The target was a bacterial bifunctional deaminase-reductase C-terminal domain-containing protein.

Target sequence: MKPHVICHMMSPLDGQLVVDQWSPSTGGSSDDLVAEYDRVHDELECDAWIAGRAVGEEFADGEPHPPSDPGEVQRPVHVARAGADDYAILIDEGGKLHWSGPETYGAPIIMVLGRDVGDAHLAELAADGISYIVADGETIDLAEVLDTLGKHFGIKRLLLEGGGRTNGTFFKAGLVDEVSVLIFPAIGGRSNSPTLFEAGDDGLADHVRLSMSANEMRRNGVVHLRYAVSYA

Starting minibinder sequence: LLEEVREALEEARELFERGEPRRGFRRLERFLKENLGIDVNNIDDDFDDDEDFDEENRELFEAIKEEIKKFFKEFRFYINNRAD

All structures and binding effects described here were computed rather than measured.

## Design 1

Phe25→Met/Ile68→Lys was a step backward in predicted binding from the starting design, the current lead. Both original residues lay against target Tyr105, and Phe25 also met target Glu58 and Phe59. The variant could not be placed reliably, perhaps because removing a ring and adding a charge disrupted this hydrophobic patch.

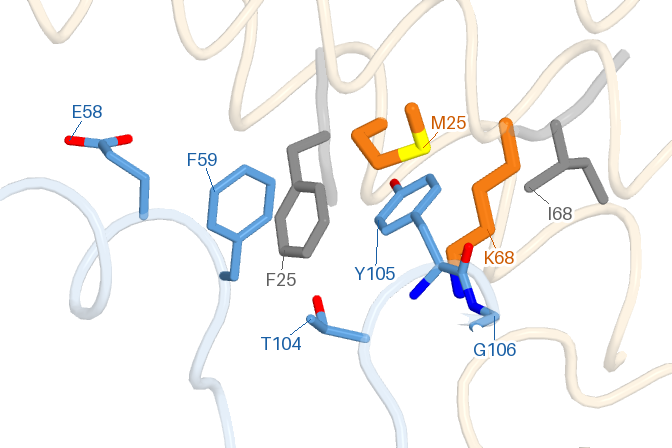
Phe25→Met/Ile68→Lys, overlaid on the earlier pose near target Phe59 and Tyr105, with old side chains gray, new ones orange and target residues blue. Dashes in these pictures mark polar contacts in a single prediction; a bond that most other predictions lack is treated as absent in the text.

## Design 2

Predicted affinity after Asp44→Ser/Phe47→Met was essentially unchanged, and the current lead was kept. Serine replaced a like-charge pairing with target Glu103 by hydrogen bonds, while position 47 made no lasting contact in either form. Lost packing at binder Phe71 and Phe77 may have offset the gain.

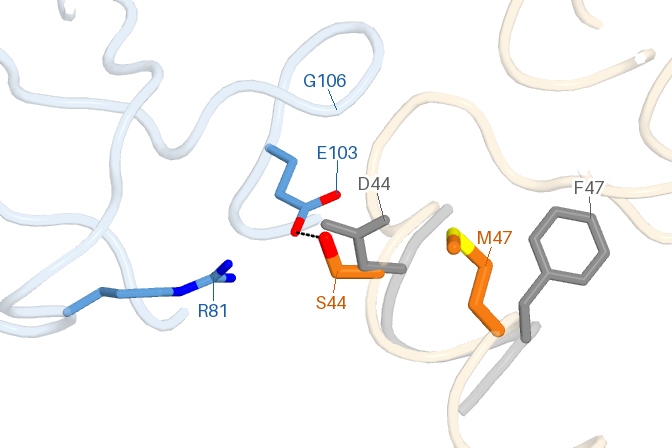
Asp44→Ser/Phe47→Met, shown with target Arg81 and Glu103.

## Design 3

Compared with the current lead, Leu1→Met/Ile43→Phe/Asn81→Leu was computed to be worse and yielded no dependable pose. Leu1 had lain outside the interface, Ile43 had bonded through its backbone to target Glu103, and Asn81 had hydrogen-bonded to the backbone of target Leu17 and Val19. Leucine cannot form side-chain hydrogen bonds, one possible cause.

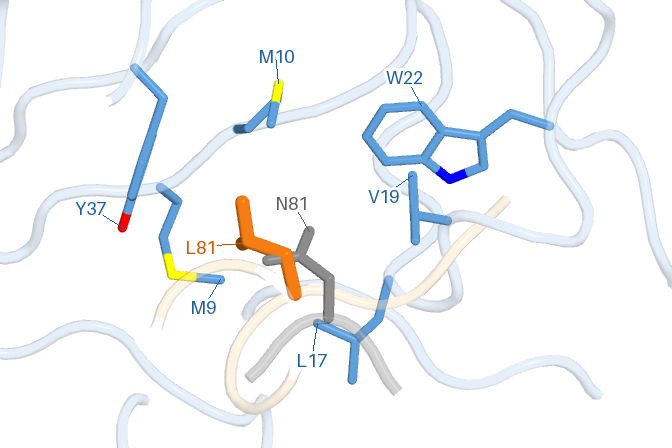
Asn81→Leu, overlaid on the earlier pose near target Leu17 and Val19.

## Design 4

With Asp44→Ser/Phe75→Val/Asn81→Gln, the binder was predicted to outbind the current lead by a wide margin, and it took over that role. The longer Gln81 kept the bonds to target Leu17 and Val19, added one to the Met10 backbone and packed against Met9. Ser44 again bonded to target Glu103, whereas Val75 gave up contact with target Phe59. Since serine had brought no net gain in design 2, glutamine's reach was a plausible, though not isolated, contributor.

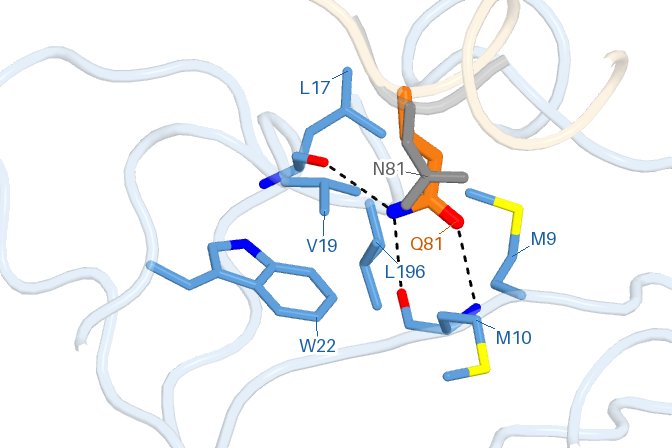
Asn81→Gln among target Met9, Met10, Leu17 and Val19.

## Design 5

For modelled binding, Phe77→Leu/Asn80→Ile was harmful relative to the current lead. Phe77 had spanned target Met10, Val19, Val34 and Tyr37, but the smaller leucine reached only Met10 and Tyr37. Ile80 added packing against target Trp49 and Val55, apparently too little to compensate, and binder Arg82 exchanged its salt bridge to target Glu58 for one to Asp20.

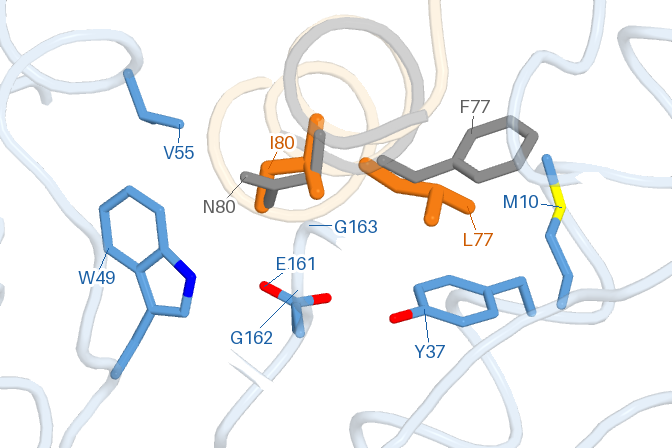
Phe77→Leu/Asn80→Ile beside target Met10, Tyr37, Trp49 and Val55.

## Design 6

Against the current lead, Asn80→Ile/Asp84→Asn showed superior predicted binding and was carried forward. In a shifted pose, Ile80 stayed against target Glu161 and gained Phe59, a suitably nonpolar partner. Asp84 had made no stable contact, whereas the neutral Asn84 touched target Leu17 and hydrogen-bonded to the Gly163 backbone. Isoleucine's presence here suggested that Phe77→Leu had been the liability in design 5.

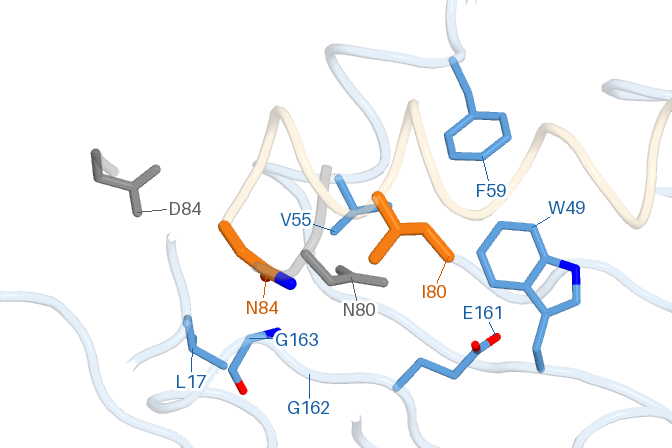
Asn80→Ile/Asp84→Asn near target Leu17, Phe59, Glu161 and Gly163.

## Design 7

Asn42→Ile/Glu74→Phe/Asn84→Gln was a long step backward from the current lead in predicted binding. Ile42 still touched target Pro102 but lost the hydrogen bond to target Arg81. Gln84 likewise kept target Leu17 but lost the bond to Gly163, while Phe74 only grazed target Val34. Polar contacts thus seemed to have been surrendered for little new packing.

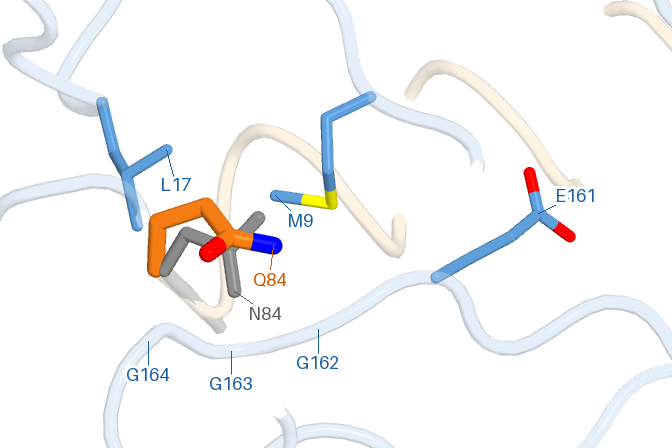
Asn84→Gln beside target Leu17 and Gly163.

## Design 8

Predicted affinity after Phe25→Val/Arg76→Glu fell far below that of the current lead, and no reliable complex emerged. Phe25 had rested on target Tyr105, and Arg76 on target Trp49 and Phe59. Valine offered less surface, and glutamate reversed the charge near the acidic target Glu161; either could have been responsible.

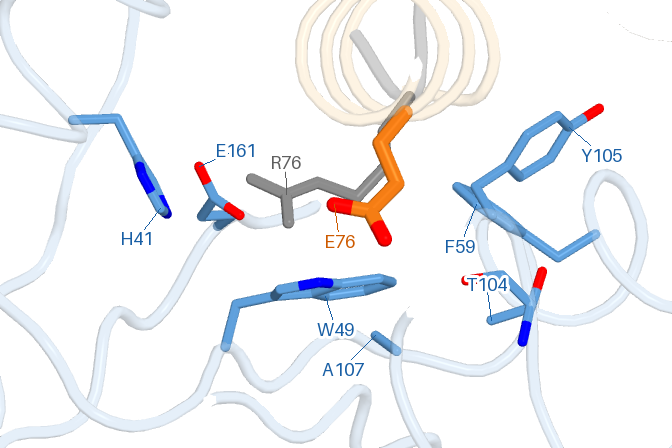
Arg76→Glu near target Trp49, Phe59 and Glu161.

## Design 9

Ile43→Tyr/Glu74→Leu was computed to be far worse than the current lead, with its position on the target left uncertain. Ile43 had bonded to target Glu103 through its backbone, and Glu74 had only brushed target Val34 and Asp38. These contacts did not explain so large a loss.

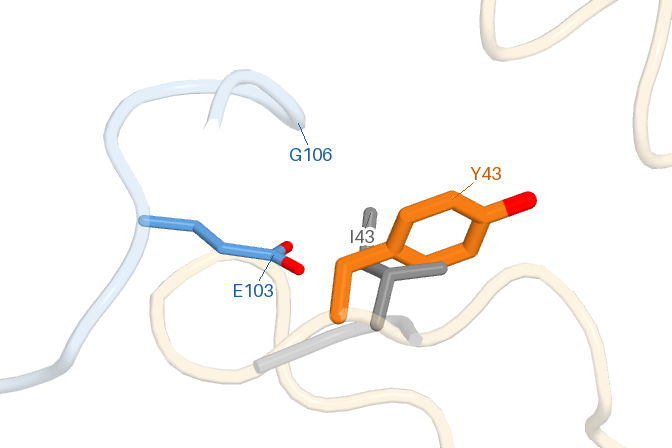
Ile43→Tyr beside target Glu103 and Gly106.

## Design 10

With Asn42→Met/Ala83→Ile, the binder was predicted to underperform the current lead severely. Methionine, like isoleucine before it, kept target Pro102 but lost the bond to target Arg81. Ile83 extended alanine's contact with target Val55 to Ala54 and Glu58, yet binder Ile80 left target Phe59, so the extra bulk may have disturbed the helix's seating.

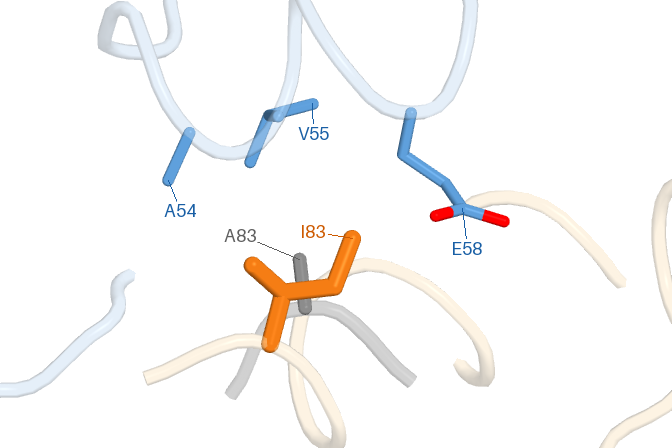
Ala83→Ile against target Ala54, Val55 and Glu58.

## Design 11

For modelled binding, Pro21→Gly/Asn41→Asp/Glu74→Ala was very harmful relative to the current lead, and no credible pose was found. Pro21 and Glu74 had only skimmed the target, but Asn41 had packed against target Ser100 and paired backbones with Glu103. Aspartate may have been repelled by that glutamate, and glycine may have loosened the binder's second helix.

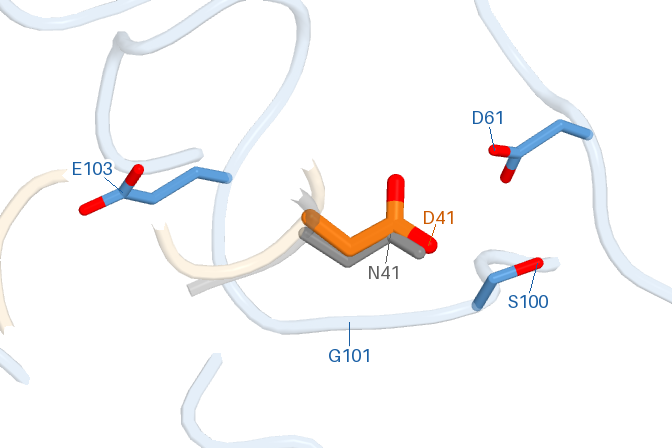
Asn41→Asp near target Ser100 and Glu103.

## Design 12

The Lys70→Arg/Ile79→Val variant was superior in predicted binding and replaced the current lead. Position 70 made no persistent contact before or after, and Val79 met the same target residues as isoleucine: Glu58, Phe59 and Tyr105. Binder Lys73 came to rest against target Asp86. The smaller valine may have fitted more comfortably, but the contacts did not establish a cause.

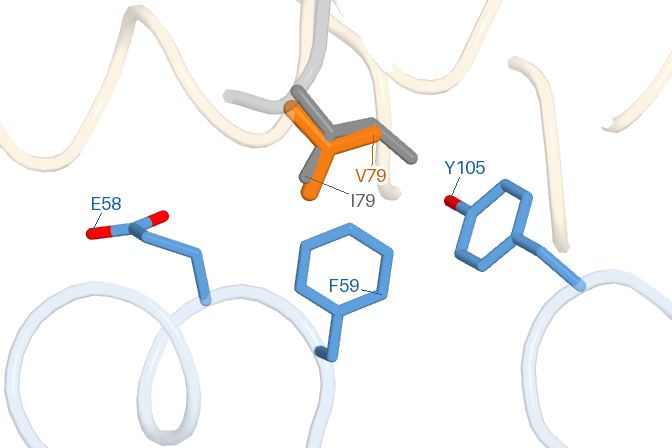
Ile79→Val against target Glu58, Phe59 and Tyr105.

## Design 13

In predicted binding, Ile43→Phe/Lys73→Arg was a major step backward from the current lead. Phe43 kept the backbone bond to target Glu103 and added contact with Gly106. Arg73 left target Asp86 to touch His41 and form salt bridges with Asp38 and Asp42. However, the pose shifted: binder Phe16 lost target Tyr105, and binder Arg22 lost its bonds to target Glu58 and Ala60, which may have outweighed these gains.

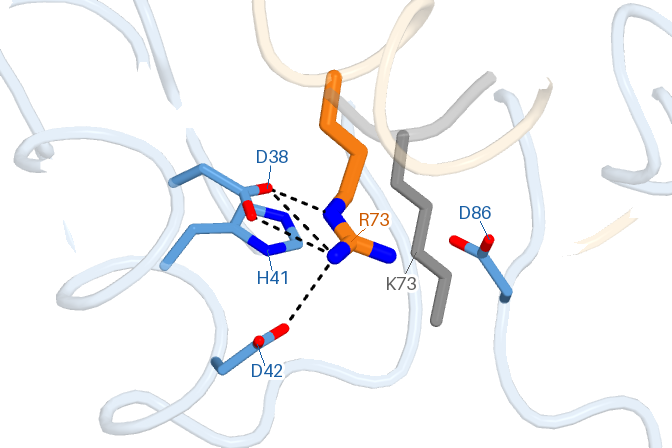
Lys73→Arg among target Asp38, His41, Asp42 and Asp86.

## Design 14

Predicted affinity after Arg13→Tyr/Phe25→Tyr was sharply reduced from that of the current lead. Neither residue at position 13 engaged the target steadily, and Tyr25 still lay against target Tyr105. Binder Phe16, however, moved from Tyr105 to target Asp31 and Val34, and binder Arg22 traded its bonds to the target's Glu57 and Glu58 backbone for a Glu58 salt bridge. This rearrangement may have caused the loss.

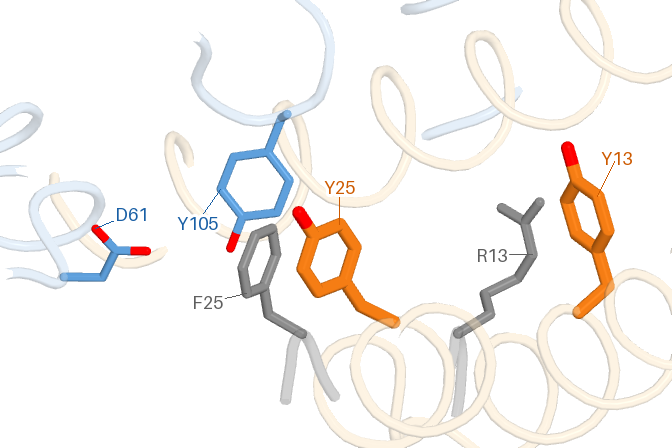
Arg13→Tyr/Phe25→Tyr, shown with target Asp61 and Tyr105.

## Design 15

Phe72→Val/Lys73→Glu was computed to be far worse than the current lead and gave no trustworthy placement. Phe72 had packed against target Tyr105, and Lys73 against target Asp86. The edits removed an aromatic partner and put a negative charge toward an acidic surface, both plausibly costly.

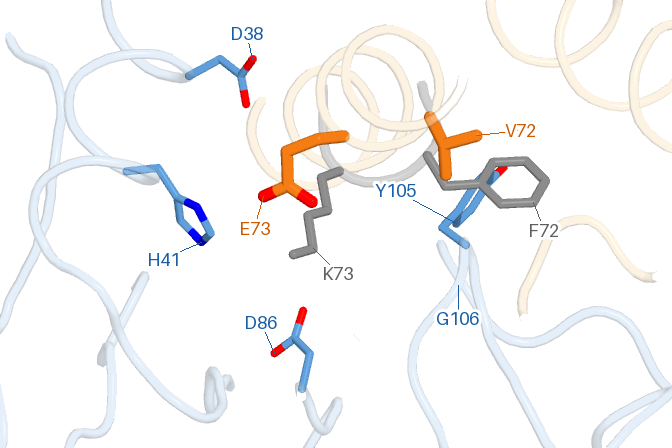
Phe72→Val/Lys73→Glu near target Asp38, Asp86 and Tyr105.

## Design 16

With Phe16→Arg/Lys73→Pro, the binder was predicted to fall far short of the current lead, and its pose was unresolved. Arginine replaced another ring that had contacted target Tyr105. Proline removed the positive charge beside target Asp86 and may also have kinked the binder's third helix.

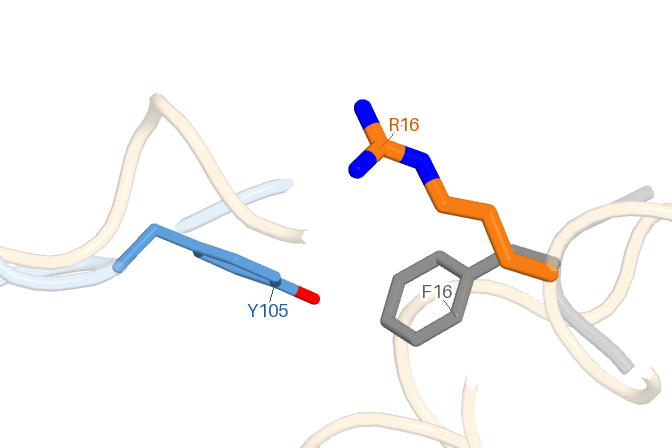
Phe16→Arg, overlaid on the earlier pose beside target Tyr105.

## Design 17

For modelled binding, Arg22→His/Asn41→Ala was highly detrimental relative to the current lead. Arg22 had hydrogen-bonded to the backbone of target Glu57, Glu58 and Ala60, whereas the shorter histidine scarcely reached Glu58. Ala41 kept the backbone pairing with target Glu103 but lost Ser100. Both side chains were probably too short to do the work of those they replaced.

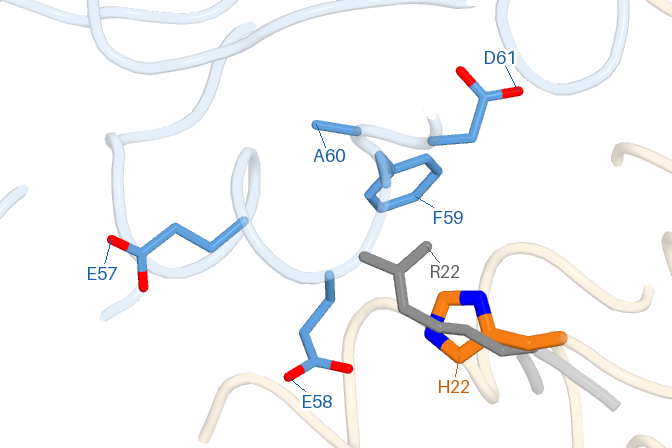
Arg22→His beside target Glu57, Glu58 and Ala60.

## The resulting binder

Design 12 was the best overall, with a confidently modelled interface and far better predicted binding than the start. It carried Asp44→Ser/Lys70→Arg/Phe75→Val/Ile79→Val/Asn80→Ile/Asn81→Gln/Asp84→Asn.

Its sequence: LLEEVREALEEARELFERGEPRRGFRRLERFLKENLGIDVNNISDDFDDDEDFDEENRELFEAIKEEIKRFFKEVRFYVIQRAN

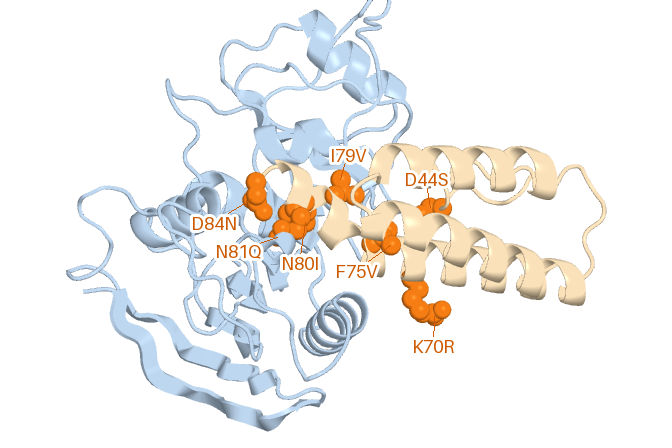
The whole final complex, with the target pale blue, the binder pale orange and side chains differing from the start as orange spheres.

Because edits always came in groups, preferences at single positions remained inferences. The predictions favored a hydrophobic cluster around target Tyr105, supplied by binder Phe16, Phe25, Phe72, Val75 and Val79. Along the binder's third helix, they favored a large ring at 77 for target Met10, Val19, Val34 and Tyr37, isoleucine at 80 for target Val55 and Phe59, and a small alanine at 83.

Around this core, the predictions favored binder Arg22 reaching the backbone of target Glu57, Glu58 and Ala60, binder Lys73 and Arg76 facing target Asp86, and binder Arg82 pairing with target Glu58. Neutral polar side chains suited binder positions 41, 42 and 44, in the loop along target Ser100 to Glu103, and positions 81 and 84 near target Leu17, although Gln81's earlier contacts were not evident in the final model.

The changes to avoid, on these predictions, were replacing the interface phenylalanines, placing acids at binder positions 41, 73 or 76, introducing a ring at 43, making 42 or 81 hydrophobic, and shortening Arg22. Added packing or salt bridges did not guarantee better predicted binding when established contacts were lost.